# Mutating a minibinder against archaeal transcription elongation factor 1 homolog

Target sequence: MGRRKTRKIVVRPKPKVPTVFNCPACGKKAVRVVISKTEKTATVKCGSCKMELTIPSHALMEPVDAYGVFVDAFKKAEIKPEISTEE

Starting minibinder: EEQAELILAAYERLIRKARRELRKARGNPGAYRELERIYRYIVRRYRYFRRLFLGARAADDDS

Co-folded model of the target and the binder:
């Protein structure tokens, strides 16, 4: 009994926050988040369609939530791609 | 998909962190109010993503 348990111990690395996110506008996995503690900003930018949002960071700012603000801004039409996504 | 699970897990970790920071801030009403406002928006965005990723109808299939 015990030997099967030792074989089944899977040490999975803890999940890591994605470093590149899917862009809601162009669909490419090209959105990156940069958080600057010295400037107290978070910049979210799609490297493909160049849609970009800079927001003030706060004590709880994490890349995943900066991405969430970016998606929300796109849904509200507050930002749009700078480069045409049509091909 | 795999990125969806990573996003949700990261939000859940962030929400737990935010709750700890709120508890630390209870002695400072101004900081607490600001953190609570931030926390509420974090939870709102988390709920959106959770519905988007999980609610691709699997969870919404009524019981």
């Amino acid at each position: 009994m015990g030997r099967r348990k030792t074989r089944k111990i899977v040490v999975r690395p803890k999940p890591k926050v994605p470093t590149v996110f899917n862009c809601p506008a162009c669909g490419k996995k090209a959105v990156r988040v940069v958080i600057s503690k010295t400037e107290k900003t978070a910049t979210v930018k799609c490297g493909s369609c160049k849609m970009e949002l800079t927001i003030p960071s706060h004590a709880l700012m994490e890349p995943v939530d900066a991405y969430g603000v970016f998606v929300d801004a796109f849904k509200k039409a507050e930002i749009k791609p700078e480069i045409s996504t049509e091909e | 998909e795999e990125q969806a699970e990573l996003i949700l897990a990261a939000y859940e970790r962030l929400i737990r962190k935010a709750r700890r920071e709120l508890r630390k801030a209870r002695g400072n009403p101004g900081a607490y109010r600001e953190l609570e406002r931030i926390y509420r928006y974090i939870v709102r965005r988390y709920r959106y993503f959770r519905r988007l990723f999980l609610g691709a109808r699997a969870a919404d299939d009524d019981s």

All structures and binding effects described here were predicted by computation, and none was measured.

## The target helix and the loop around L60

Step 1, E2D+Y41H+F49M, improved predicted binding and became the running best. On binder helix 2, M49 lay against target Y67, G68 and V71, as F49 had, while binder positions 2 and 41 had no steady contact before or after. Nearby, binder Y48 and L52 gained contacts with target D72 and K75. A flexible methionine may have let the helix settle differently, but its effect was not isolated.

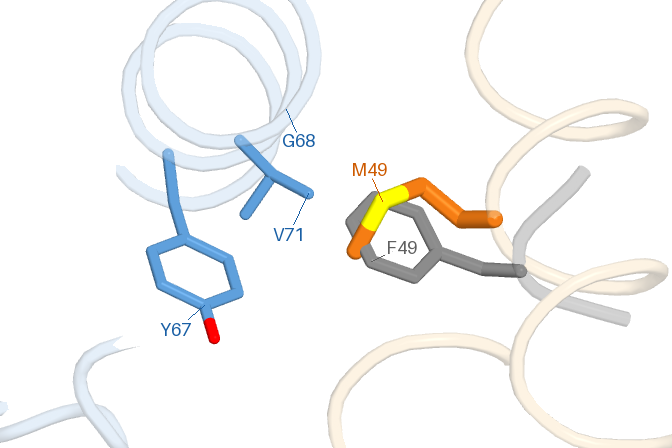
F49M beside target Y67, G68 and V71, with the old side chain gray, the new one orange and target residues blue. Here and below, any dashes link polar atoms that lie close in one sampled model; the text goes by what most predictions agree on, which may be fewer bonds.

In step 2, Y11F+L35E+Y48F greatly reduced predicted binding, and the binder could not be placed reliably. Y11, on binder helix 1, had hydrogen-bonded to target D65 and the backbone of V64, using a hydroxyl that phenylalanine lacks. L35E also put a charge where helix 2 had met the nonpolar target L60.

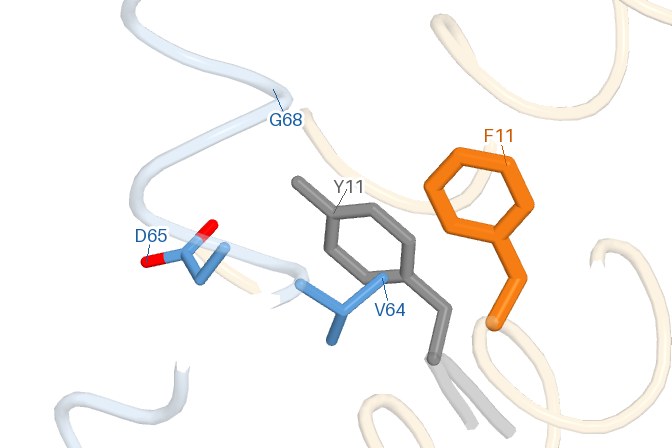
Y11F overlaid on the earlier pose, with target V64, D65 and G68.

With L14V+E21D+L35K in step 3, predicted binding fell sharply. All three binder positions had touched target L60. V14, on helix 1, retained only target E62, while D21 and K35 merely grazed L60. The likely cost was poorer nonpolar cover for that leucine, though the salt bridge from binder K17 to target E62 also disappeared.

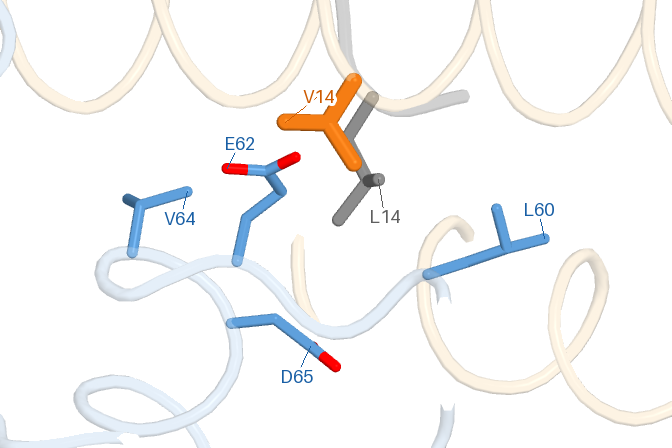
L14V with target L60, E62, V64 and D65.

Step 4 tried Q3T+Y11L+M49E, and predicted binding was greatly reduced. No dependable pose emerged. Near the start of binder helix 1, Q3 had hydrogen-bonded to the backbone of target V20 and N22, probably beyond a threonine's reach. Leucine could not supply Y11's hydrogen bonds, and glutamate brought charge to M49's largely nonpolar site.

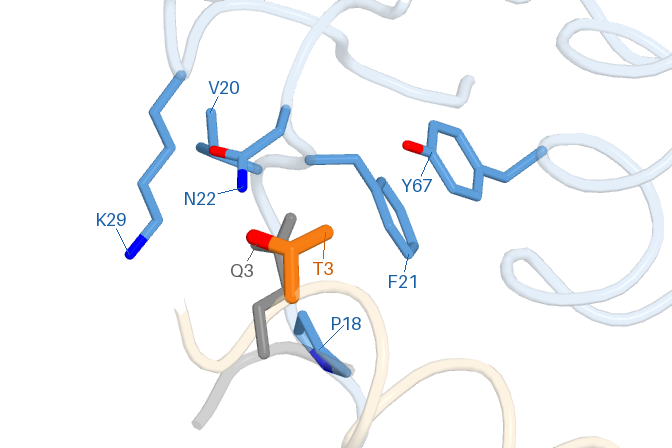
Q3T overlaid on the earlier pose, near target V20, F21 and N22.

L14V+E21Q+Y48L reduced predicted binding in step 5. Binder V14 again failed to reach target L60, whereas Q21 kept that contact and L48 stayed against target D72. Binder Y11 also lost its bond to the target V64 backbone. The drop was milder than in step 3, perhaps because positions 21 and 35 could still cover L60.

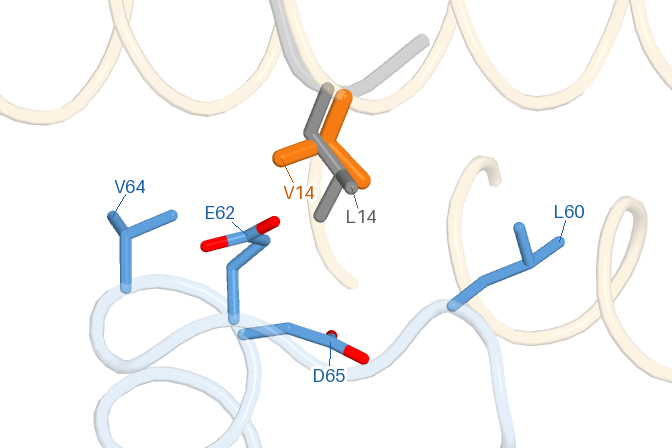
L14V beside target L60, E62, V64 and D65.

For step 6, L14A+M49L+L52A, the predicted reduction in binding was large. Binder A14 touched target E62 but not L60. On helix 2, L49 lost its predecessor's contacts with target Y67, G68 and V71, and A52 no longer reached target K75. Both binder helices thus gave up nonpolar contact, a plausible cause.

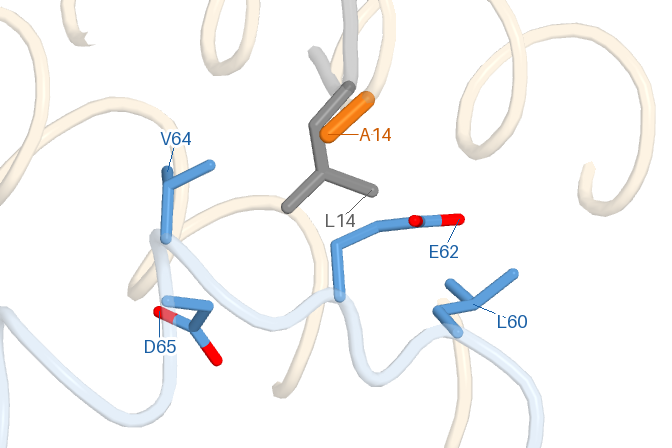
L14A with target L60, E62, V64 and D65.

Step 7 brought L35W+I38V+Y48W, which reduced predicted binding. On binder helix 2, the tryptophans added contacts with target A59 and V71, and V38 still met target H58 and L60 as I38 had. However, target D65 lost its hydrogen bond with binder Y11 and its salt bridge with R45, gaining a bond to H41 instead. The added bulk may have disturbed the polar pairings.

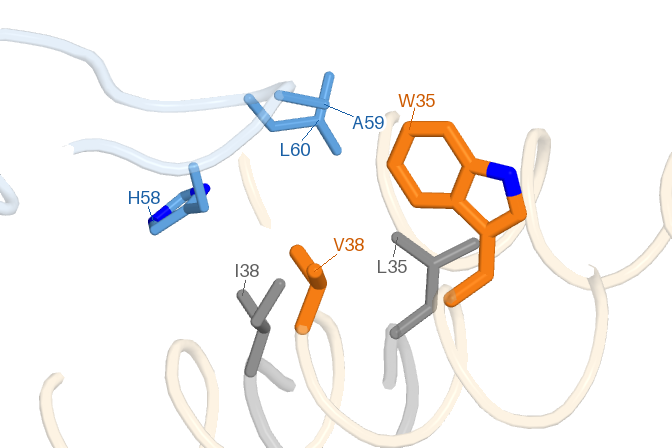
I38V and L35W beside target H58, A59 and L60.

## The central patch around V64 and D65

Under L14R+I38H+R45Y in step 8, predicted binding dropped steeply and the binder's position became uncertain. Polar side chains replaced binder L14 and I38, both neighbours of target L60, and tyrosine could not reproduce the salt bridge from binder R45 to target D65. Any of these could have contributed.

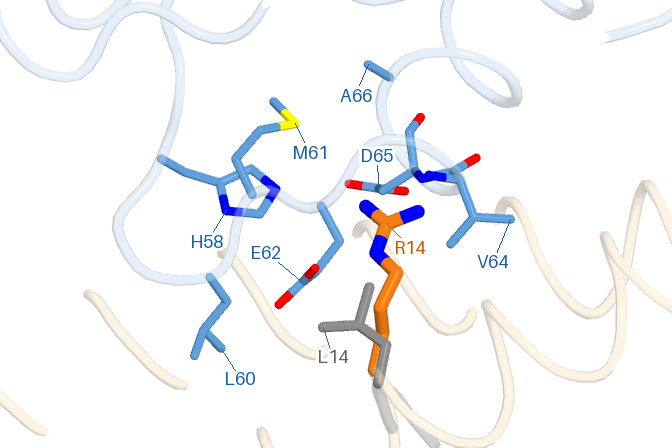
L14R overlaid on the earlier pose, near target L60, E62 and D65.

Step 9, A10L+R13M+I42W, greatly reduced predicted binding and yielded no trustworthy complex. On binder helix 1, A10 had sat against target V17 and V64, with R13 only brushing V17. On helix 2, I42 had met target H58 and L60. Leucine and tryptophan may have been too large for these spaces.

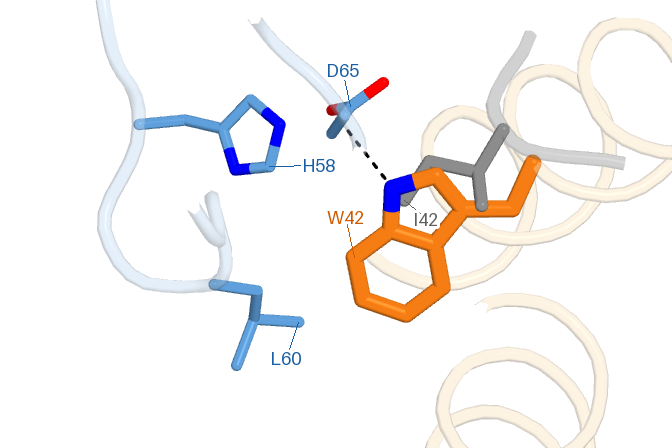
I42W with target H58, L60 and D65.

L6A+I42F+R45M+Y48K improved predicted binding in step 10, giving a new running best. Binder F42 kept target H58 and L60 and also reached D65. M45 gave up arginine's salt bridge to D65 but lay over target G68 and V69, a surface suited to a nonpolar chain. Binder H41 now hydrogen-bonded to D65, and K48 formed a salt bridge with target D72, despite the like charge of target K76 nearby.

On helix 1, A6 only skimmed target P18, where L6 had rested, and binder L14 lost target L60. The gains along helix 2 probably outweighed such losses, although no single mutation could be credited.

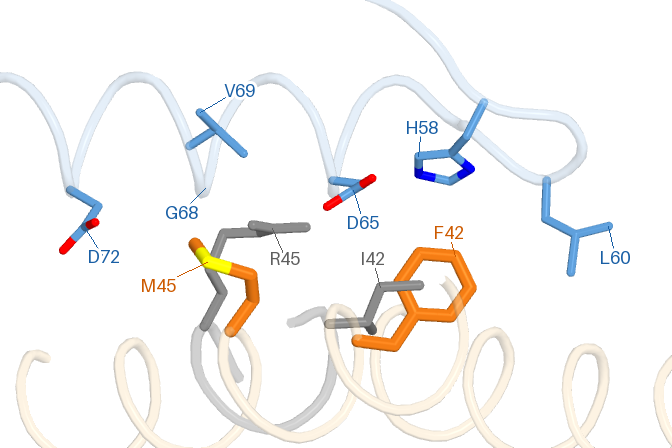
R45M and I42F with target H58, L60, D65, G68, V69 and D72.

In step 11, Y11L+K17E+H41Q left predicted binding greatly reduced, without a reliable pose. Leucine removed the hydroxyl that linked binder Y11 to the target V64 backbone. K17E turned a salt bridge with target E62 into a likely repulsion, and H41Q altered the binder's hydrogen-bond partner for target D65.

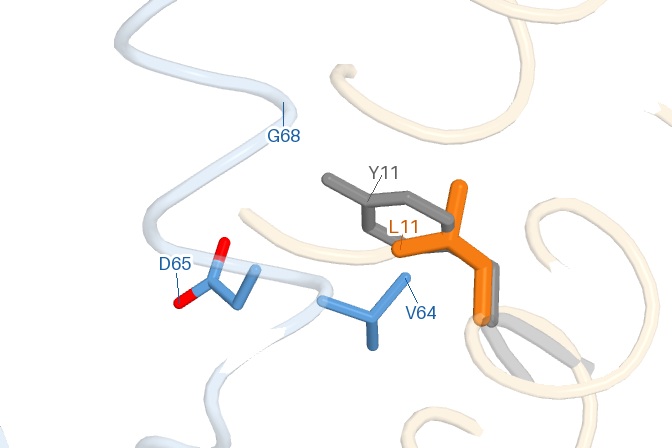
Y11L overlaid on the earlier pose, with target V64, D65 and G68.

Step 12 combined Y11F+K17I+E21P+I38S, and predicted binding fell heavily. Again the binder could not be placed. It lacked both the Y11 hydroxyl and the K17 charge, while serine offered little to target H58 and L60, which I38 had covered. Proline may also have distorted binder helix 1.

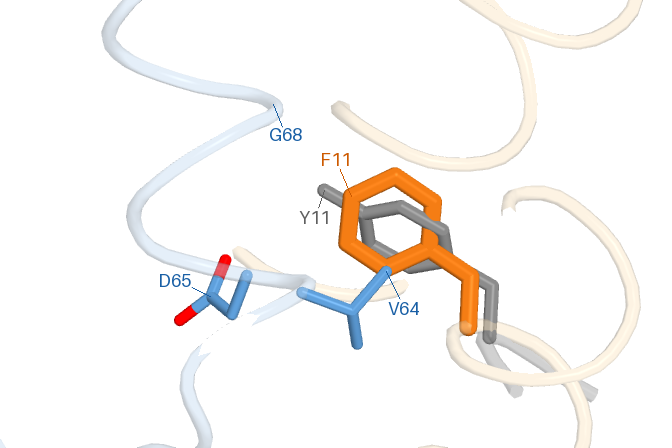
Y11F on the earlier pose, beside target V64, D65 and G68.

## The N22 loop and the binder's periphery

Q3M+L14A+K17I caused a large reduction in predicted binding in step 13. The pose was unreliable even with binder Y11 intact. Methionine lacks the amide through which binder Q3 had bonded to the backbone of target V20 and N22. The other mutations removed L14's bulk and K17's charge from beside target E62.

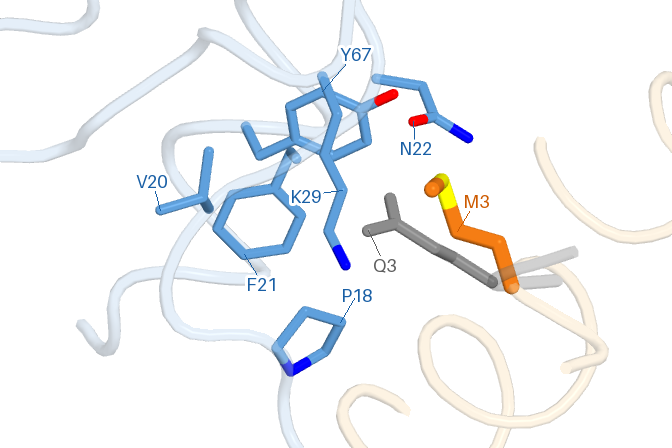
Q3M overlaid on the earlier pose, near target V20, F21 and N22.

Step 14, E1S+E36R+D62S, improved predicted binding and was carried forward as the running best. Binder E1 had only brushed target N22, and S1 made no steady contact. Binder positions 36, on helix 2, and 62, in the tail, had none before or after. The mutations made the binder more positive, but their contacts did not explain the gain.

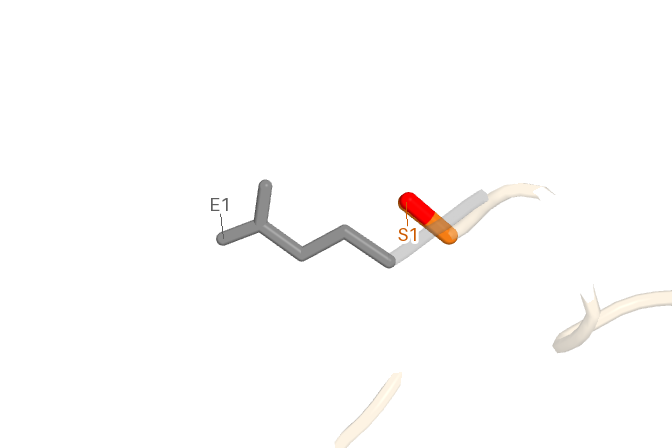
E1S, with no target residue close enough to be drawn.

## The H58–L60 loop and the neighbouring helix

With D2E+R16D+K17R+F42L, step 15 reduced predicted binding. Binder L42 kept target D65 but lost F42's contacts with H58 and L60. E2 lost the hydrogen bond that D2 had made to target N22, while binder position 16 stayed out of contact. R17 rested against target L60 and formed a salt bridge with E62, both only faintly touched by K17, but this apparently did not compensate.

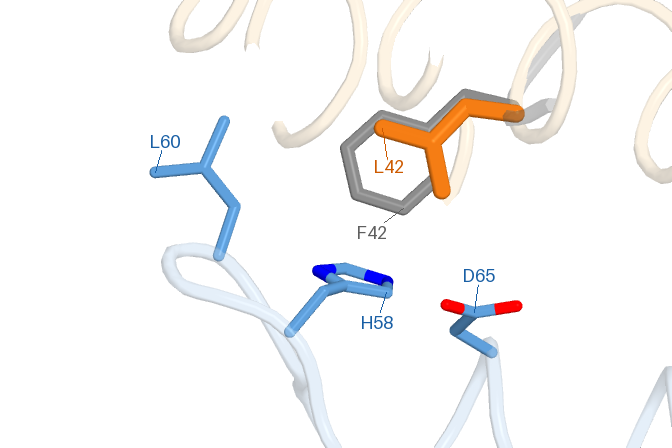
F42L with target H58, L60 and D65.

Predicted binding was also reduced by N28D+H41Y+F42L in step 16. Binder Y41 preserved histidine's hydrogen bond to target D65, and loop position 28 remained out of contact. L42 again missed target H58 and L60. Together with step 15, this suggested that phenylalanine spanned the site better than leucine.

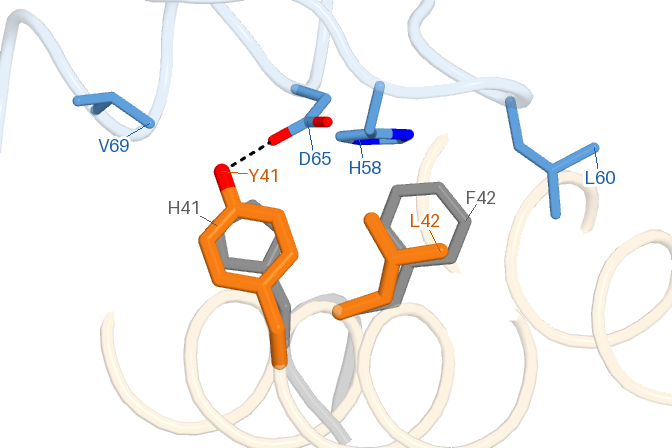
H41Y and F42L beside target H58, L60, D65 and V69.

Step 17 made A18L+I38A+K48L, and predicted binding declined sharply. Binder L18 only grazed target L60, just as alanine had. A38 lost target H58 and L60, and L48 touched target D72 without lysine's salt bridge. The missing nonpolar contact and charge pair probably both mattered.

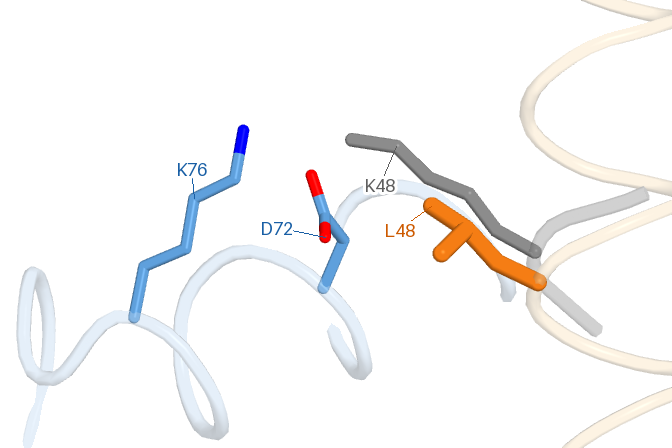
K48L with target D72 and K76.

For Y11Q+K17H+H41Y+K48N in step 18, predicted binding was far lower and no credible pose was found. Glutamine can form hydrogen bonds but lacks the ring that binder Y11 had laid against target V64 and D65. Neutral asparagine also could not replace the salt bridge from binder K48 to target D72.

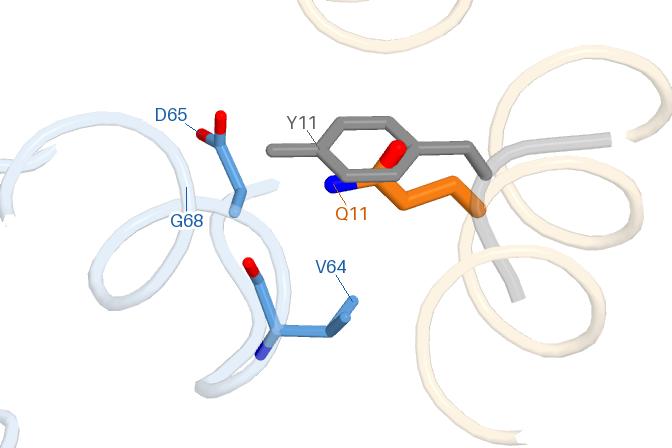
Y11Q overlaid on the earlier pose, with target V64, D65 and G68.

In step 19, R13P+A18T+I38V+M45A greatly reduced predicted binding, leaving the pose uncertain. Proline removed the salt bridge from binder R13 to target E62 and may have kinked helix 1. V38 and A45 shortened the side chains that had covered target H58, L60, G68 and V69.

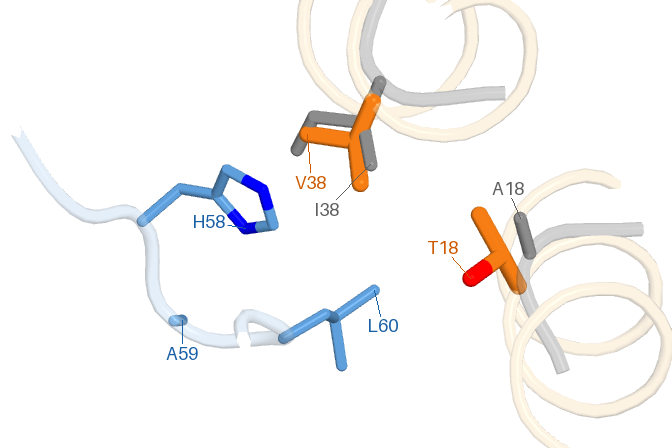
I38V and A18T beside target H58, A59 and L60.

## What the target asks of a binder

The best design overall came from step 14 and carried the mutations of steps 1, 10 and 14. Its predicted binding was greatly improved over the start, with a confidently modelled interface.

Final minibinder: SDQAEAILAAYERLIRKARRELRKARGNPGAYRELRRIYRHFVRMYRKMRRLFLGARAADDSS

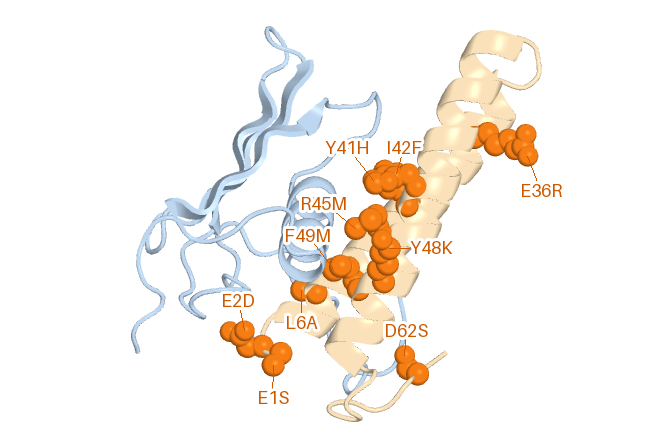
The final complex, with the target pale blue, the binder pale orange and side chains that differ from the start as orange spheres.

Because mutations always came in groups, the preferences at individual positions remained inferences. On binder helix 1, the predictions favored glutamine at 3 for the backbone of target V20 and N22, and tyrosine at 11 for target V64 and D65. Every variant lacking Y11 lost a reliable pose. They also favored keeping I7 against target F21, V64 and Y67, a small residue at 10, leucine at 14, and a positive side chain, such as R13, near target E62.

On binder helix 2, the predictions favored nonpolar L35, I38 and F42 around target L60, and methionines at 45 and 49 over target G68, V69 and V71. Polar partners complemented this surface, with a hydrogen-bonding residue at 41 for target D65 and lysine at 48 for target D72.

The predictions disfavored shortening binder positions 14 or 38, putting leucine or tryptophan at 42, charging the nonpolar sites at 35 and 49, and placing proline in helix 1.